How do you grip a patch of protein where charged side chains, greasy ones and exposed backbone all lie side by side? That is the problem posed by this site on a blue light sensor protein from Brevundimonas, where a nanobody meets a strand and the helix beside it. Both the structures and the binding changes below come from computation, and none has been observed experimentally.

Target sequence: MPRLHRVLYESTATGSTDSLLNVATILGQSQRNNSQTNLTGALVAHRGRFIQVIEGPAEAIDALLDRLRVDPRHKDLRVIDRALVEQRSFDSWSMASARVTPEVEPLLDRIVDRLDTSVAETVEALRAATA

Starting nanobody: QVQLQESGGGLVQPGGSLRLSCAASGSDFRITVMGWYRQVPGKERELVATINAAGGTNFADSARGRFTISRGNAKNTVYLQMNNLKPEDTAVYYCWSWGTGIGSGSTWGQGTQVTVSS

Predicted structure:
């Protein structure tokens, strides 16, 4: 069984983040051949930034990050944390869109403001905020 | 544009210790995560430990409790303190980083050999 990695990143949107199409397009790239890559996680848009947690095999995550770095709908991709994890926090077979809830918003604010934040708390809050 | 230089590898007896260092250099970058992977010839490179900008650390099960990872005050250097070394820790150890700015992305060092003789 491949070892499970988790990456948390943020990036800056180059256009509107309000459109479901923009979010779905980034999620679509992360979910292409998802059953073969076994990636799960959550993506949220907040204050002109995309913030995403990605779980899966290292090779699949690296391939996704390579594609995301060149996607023109965002820029300045910043990996905040990379870890080995024993189990997934997200139980869907695909990337889920999260809503900005009152519980998650302060954690996202800290990421956007480049302040220290608990990665574990951020991942859990994103999990709870997925639709 | 980021370059990583490892040092500190060598030959050590089982139960011994080594400290690996990795220094990042280059222009116009900010490193957000640094860490160490290792590779035995013929096997896949595996993650050993990472440290993020806030000081949070992550370890593979094989390293937890025996290794510690730390980052220098300027945050461009990472150290791996390896204690109670075992023959199965024999590998080439690679420094890894993720940087932002111009030329952002993943960077690998050239590797440093650690050999634990039985």
């Amino acid at each position: 069984m491949p070892r499970l990695h988790r990456v948390l990143y943020e990036s800056t949107a180059t256009g509107s983040t309000d459109s479901l199409l923009n979010v779905a397009t980034i999620l679509g790239q992360s979910q292409r051949n998802n059953s073969q890559t076994n990636l799960t996680g959550a993506l949220v848009a907040h204050r002109g930034r995309f913030i995403q947690v990605i779980e899966g095999p290292a090779e699949a995550i690296d391939a996704l990050l390579d594609r995301l770095r060149v996607d023109p709908r965002h820029k300045d991709l910043r990996v905040i944390d990379r870890a080995l994890v024993e189990q997934r926090s997200f139980d869907s077979w695909s990337m889920a869109s999260a809503r900005v809830t009152p519980e998650v918003e302060p954690l996202l604010d800290r990421i956007v403001d480049r302040l220290d934040t608990s990665v574990a708390e951020t991942v859990e809050a994103l999990r709870a905020a997925t639709a | 544009q980021v370059q990583l230089q490892e040092s500190g590898g060598g030959l050590v007896q089982p139960g011994g210790s080594l400290r690996l260092s990795c220094a990042a250099s280059g222009s116009d970058f900010r490193i957000t995560v640094m860490g160490w992977y290792r590779q035995v010839p013929g096997k896949e490179r595996e993650l050993v430990a990472t440290i993020n900008a806030a000081g949070g650390t992550n370890f593979a099960d094989s390293a937890r409790g025996r290794f510690t990872i730390s980052r220098g005050n300027a945050k461009n250097t990472v150290y791996l303190q390896m204690n109670n070394l075992k023959p199965e820790d024999t590998a080439v150890y690679y420094c890894w980083s993720w940087g932002t700015g111009i030329g952002s992305g993943s960077t690998w060092g050239q590797g440093t050999q650690v050999t634990v003789s039985s």

Numbering runs sequentially along each chain, not by an antibody scheme. The nanobody lies along the target's strand from Arg78 to Leu84, with CDR3 reaching helix residues Leu65 and Arg69. Each candidate is built on and compared with the best design so far, called the reference. Edits always refer to the binder.

Applied to the starting binder, W98L+S104Q is predicted to be strongly detrimental to binding. In CDR3, Trp98 covers the target's Leu65, Arg69, Leu77 and Val79, while the Ser104 backbone hydrogen-bonds to Arg69. The candidate cannot be placed reliably on the target. Leucine may be too small for that patch, but the two edits cannot be separated.

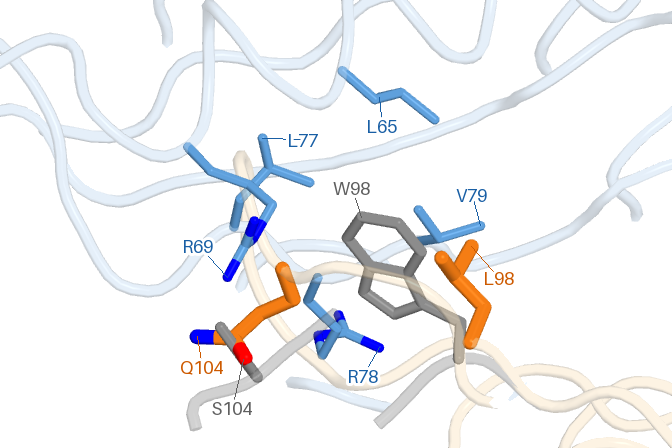
W98L+S104Q overlaid on the earlier pose near Leu65, Arg69, Leu77 and Val79, with old side chains gray, new ones orange and target residues blue. Here and below, any dashes link polar atoms that lie close in one sampled model; the text follows the consensus of the predictions, so the two can differ.

Set against the reference, T50I+G105F is far inferior in predicted binding. Thr50 in CDR2 hydrogen-bonds to the backbone of the target's Arg82, and Gly105 in CDR3 just grazes Arg69. Isoleucine has no hydroxyl to offer, and phenylalanine adds a ring where there was no side chain. Either could explain why no dependable complex emerges.

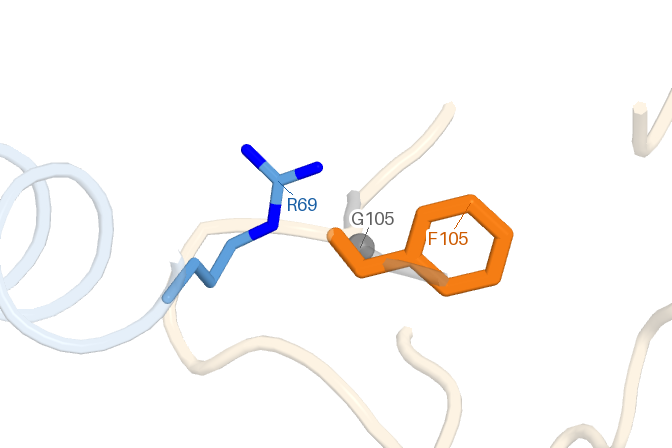
G105F overlaid on the earlier pose beside the target's Arg69.

For W98E+I102R, the prediction is improved binding. Glu98 gives up most of the tryptophan's nonpolar contacts, keeping Val79, and forms salt bridges with the target's Arg69 and Arg82. These plausibly outweigh its proximity to the target's negatively charged Asp62. CDR3 position 102 makes no lasting contact as either residue, though it could contribute indirectly. Elsewhere, the binder's Ile31 takes over from Thr32 against Arg78, and Tyr37 and Asn58 each lose a hydrogen bond. This candidate becomes the reference.

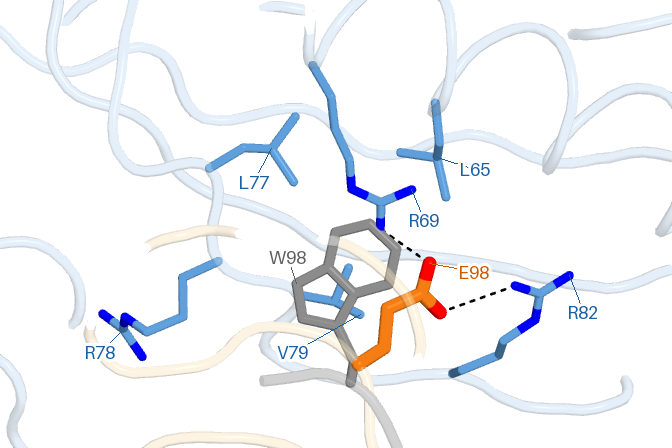
W98E among the target's Leu65, Arg69, Val79 and Arg82.

Computed for A54G+E98W+G99F: tighter binding. The restored Trp98 trades the salt bridges for broad contact with the target's Leu65, Arg69, Leu77, Arg78 and Val79, plus a hydrogen bond to the Leu77 backbone. The binder's Thr32, Tyr37 and Asn58 recover their contacts. Gly54 in CDR2 only brushes the target's Asp116, where alanine rested, and Phe99 in CDR3 finds no steady partner. The tryptophan is a tempting explanation, but it is not isolated. All three edits carry forward, along with Arg102.

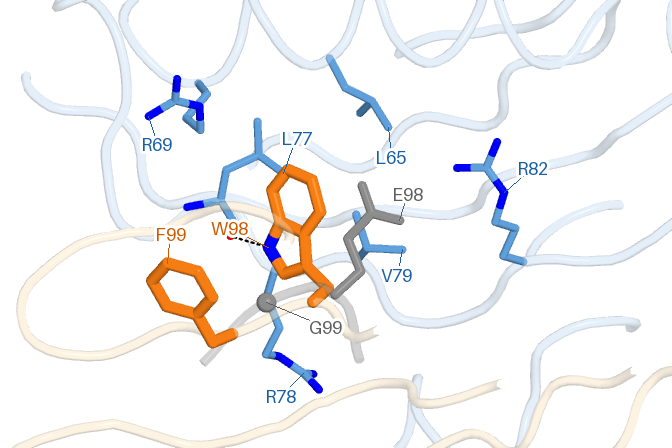
E98W and G99F near the target's Leu65, Arg69, Leu77, Arg78 and Val79.

One would expect T32D+T50V+G105V to bind much more weakly than the reference. Thr32 in CDR1 lies against the target's Arg78 and hydrogen-bonds to the Val79 backbone. Aspartate might seem a good partner for that arginine, but the candidate also removes the Thr50 hydroxyl and adds bulk at Gly105. With no trustworthy pose, the cause stays open.

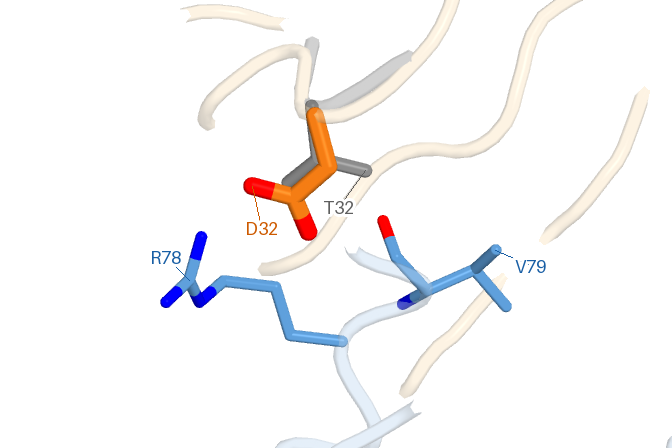
T32D overlaid on the earlier pose beside the target's Arg78 and Val79.

Applied to the reference, T50L+S104N is predicted to harm binding severely. Ser104 now touches the target's Leu77 and hydrogen-bonds to its backbone. Asparagine may be too long to reproduce that geometry, and leucine cannot replace Thr50's bond to the Arg82 backbone. The binding mode becomes uncertain.

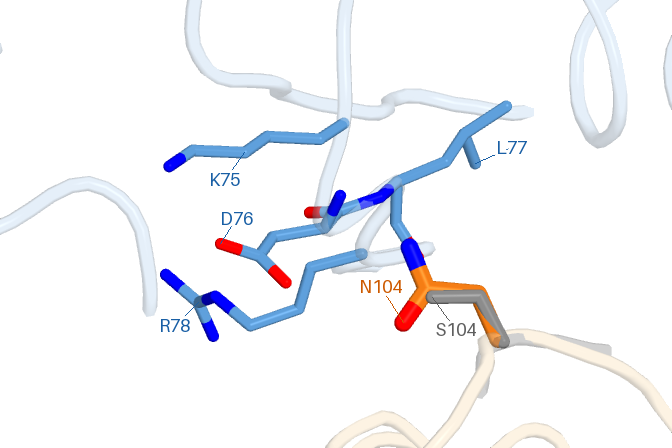
S104N overlaid on the earlier pose near the target's Asp76, Leu77 and Arg78.

The R30I candidate comes out superior to the reference in modelled binding. Neither arginine nor isoleucine at this CDR1 position holds a steady target contact, although framework Leu47 gains contacts with the target's His5 and Ala83. Removing a positive charge may help near an arginine-rich surface, but the contacts do not establish why. R30I joins the reference.

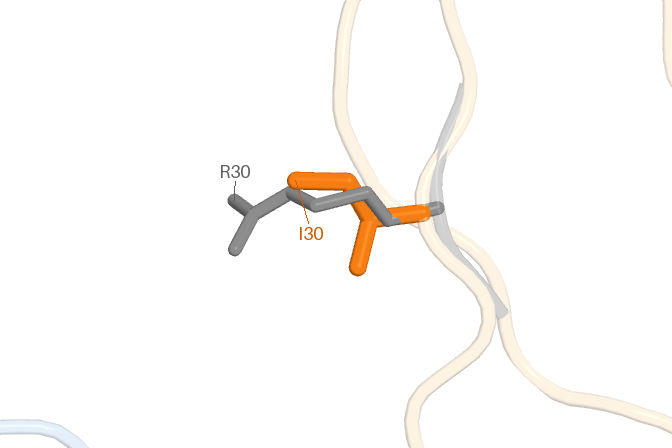
R30I, with no target residue close enough to be drawn.

With T50V+W96E, the computed call is greatly weakened binding. Trp96 in CDR3 rests against the target's Arg82, a common pairing of aromatic ring and cation. Glutamate could in principle form a salt bridge instead, but no reliable pose supports one. Thr50 loses its hydroxyl too, so the result cannot be assigned to Trp96.

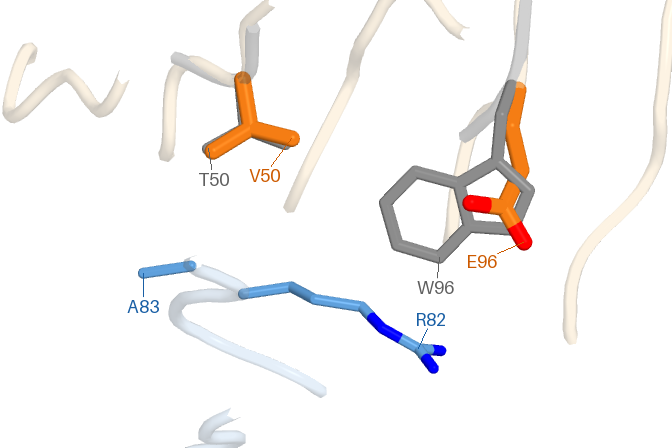
T50V+W96E overlaid on the earlier pose near the target's Arg82 and Ala83.

Computed for G54V+W98D+T100V: much weaker binding. Val54 meets the target's Asp116, and Val100 in CDR3 keeps threonine's contact with Arg78. Asp98 forms a salt bridge with Arg69, stays against Val79 and hydrogen-bonds to its backbone, but gives up Leu65, Leu77 and Arg78. The binder's Ser104 also loses its bond to Arg69. The new polar contacts may not repay the lost coverage, though the valines could share the blame.

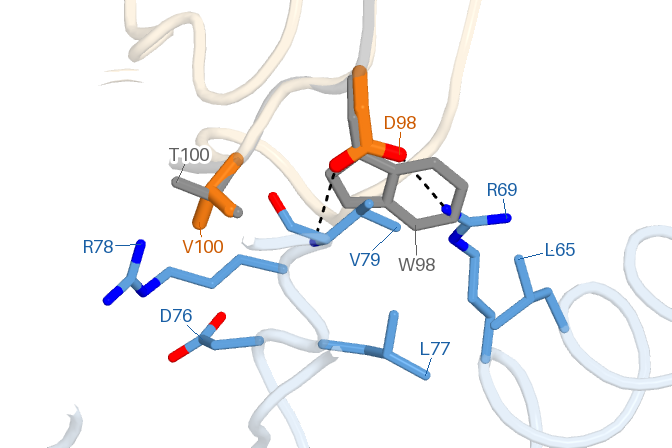
W98D and T100V near the target's Arg69, Leu77, Arg78 and Val79.

N52M+N58R would be expected to bind far less tightly than the reference. Both CDR2 asparagines hydrogen-bond to the target's Asp81, and Asn58 also bonds to the Arg82 backbone and touches Ala83. Arginine could complement Asp81 in charge, yet no convincing complex forms. Longer side chains probably fit this close polar network poorly.

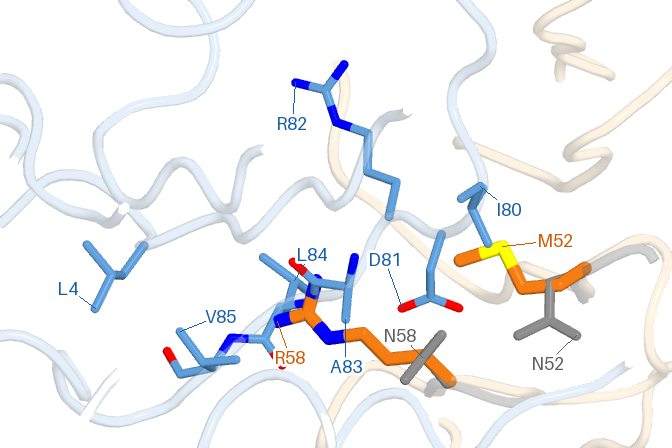
N52M+N58R overlaid on the earlier pose along the target's Asp81, Arg82 and Ala83.

Applied to this binder, S104V is predicted to be roughly neutral for binding. Valine loses serine's hydrogen bond to the target's Leu77 backbone, but keeps its own backbone bond to Arg69 and nestles against both residues. Extra nonpolar contact seems to offset the missing hydroxyl. The reference keeps Ser104.

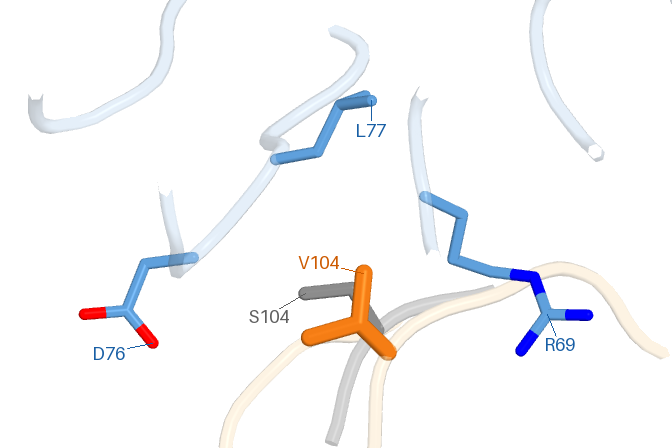
S104V beside the target's Arg69, Asp76 and Leu77.

Against the reference, T32L+S104D is far inferior in computed binding, and its placement is unresolved. Leucine removes the hydroxyl at Thr32, which bonds to the target's Val79 backbone. Aspartate puts a charge beside Leu77, where neutral serine and valine both fit. Either edit could be responsible.

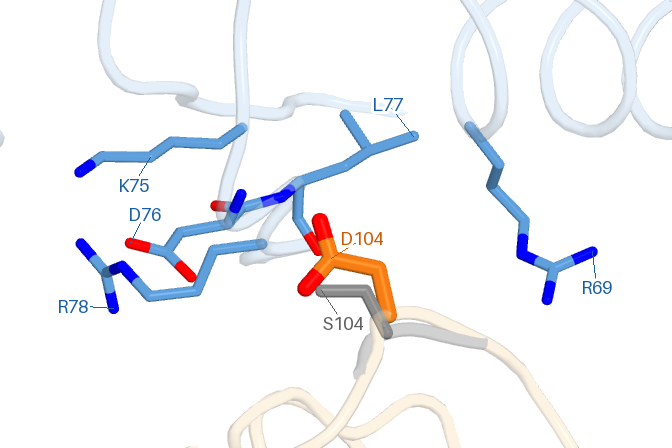
S104D overlaid on the earlier pose near the target's Arg69, Asp76 and Leu77.

For W98E+S104V, the prediction is sharply weakened binding, with no credible pose. Yet Glu98 was part of an earlier gain, and Val104 alone was tolerated. Glutamate's value apparently depends on context: positions 30, 54 and 99 have since changed, and this pair removes both hydrogen bonds to the target's Leu77 backbone at once.

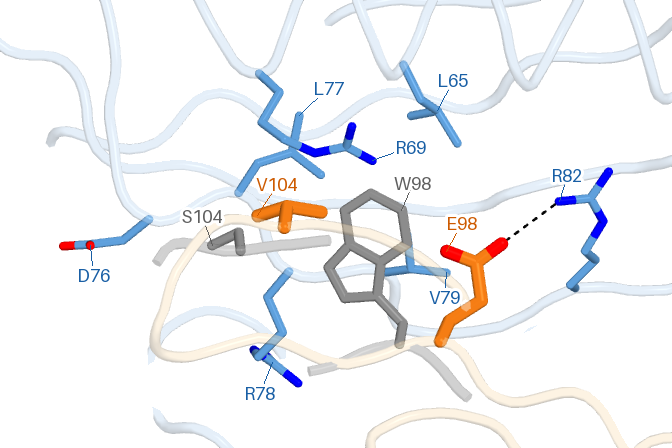
W98E+S104V near the target's Arg69, Leu77, Val79 and Arg82.

Computed for W98P: far weaker binding. Of the five target residues that tryptophan touches, proline retains only Val79, and the Leu77 hydrogen bond goes. The binder's Thr32 also loses contact with Arg78, and Asn58 exchanges its Asp81 bond for one to the Leu84 backbone. This single edit supports the importance of Trp98, although proline may also distort the loop.

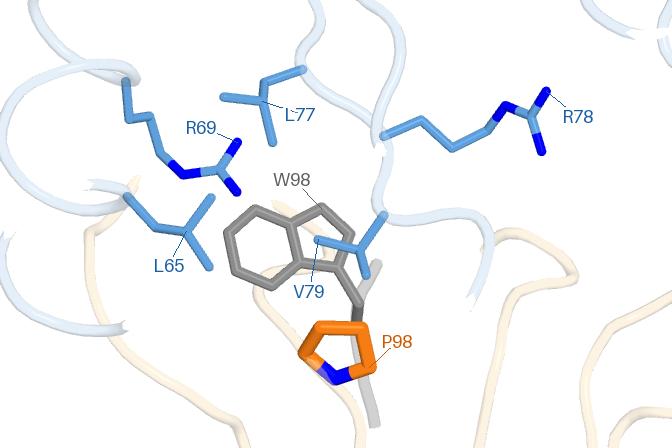
W98P near the target's Leu65, Arg69, Leu77 and Val79.

One would expect N52Y to bind much more weakly than the reference. Asn52's hydrogen bond to the target's Asp81 comes from a compact amide, whereas tyrosine carries its hydroxyl at the far end of a ring. The candidate has no well-defined pose, suggesting that size and reach matter here.

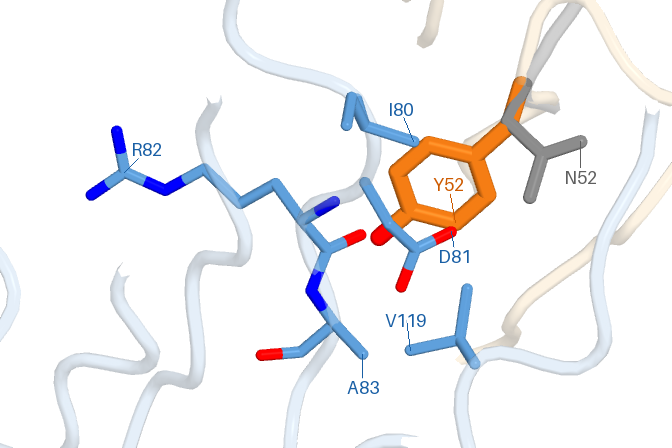
N52Y overlaid on the earlier pose near the target's Ile80, Asp81 and Val119.

Applied to the reference, G105V is predicted to be very damaging to binding. Gly105 scarcely meets the target's Arg69, yet valine alone leaves the complex unresolved. The loop may need glycine's flexibility or small size. That could also suffice to explain the earlier candidates with Phe105 or Val105.

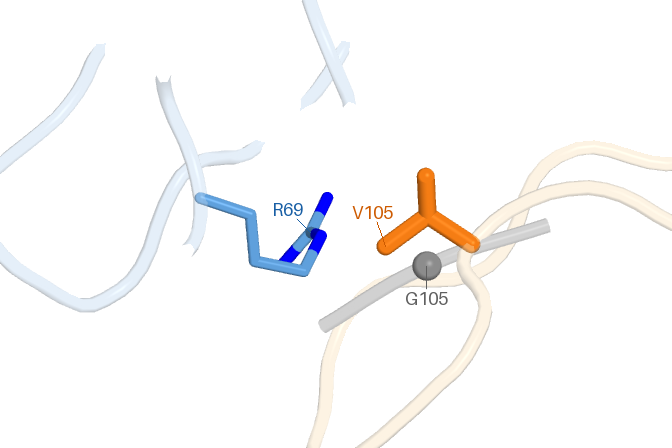
G105V overlaid on the earlier pose beside the target's Arg69.

The best design overall is therefore the start plus R30I+A54G+G99F+I102R. It has a confidently modelled interface and is predicted to bind far better than the starting nanobody. None of those four residues makes a substantial, steady target contact, so their effects are presumably indirect.

Final sequence: QVQLQESGGGLVQPGGSLRLSCAASGSDFIITVMGWYRQVPGKERELVATINAGGGTNFADSARGRFTISRGNAKNTVYLQMNNLKPEDTAVYYCWSWFTGRGSGSTWGQGTQVTVSS

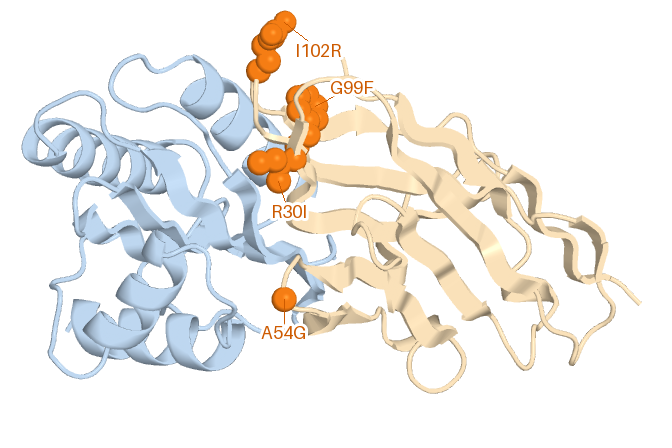
The whole final complex, with the target pale blue, the binder pale orange and side chains that differ from the start as orange spheres.

For this target, the predictions favor compact hydrogen-bonding side chains along the strand: the binder's Thr32 at the Val79 backbone, Thr50 at the Arg82 backbone, and Asn52 and Asn58 at Asp81. Only Asn52 among these is tested alone, but every candidate replacing Thr50 with a nonpolar residue fares badly.

They also favor a large aromatic at binder position 98, spanning the target's Leu65, Arg69 and Leu77 to Val79. Trp96 against the target's Arg82, Thr100 against Arg78, Leu47 against His5, Ala83 and Leu84, and the salt bridge from Glu46 to Arg3 complete the grip. Binder position 104 accepts small, neutral serine or valine, and isoleucine is preferred to arginine at 30.

Avoid bulk at binder positions 52 and 105 and proline at 98. Be wary, too, of adding an acid just because a target arginine is nearby, since that accompanies a predicted gain in only one setting here.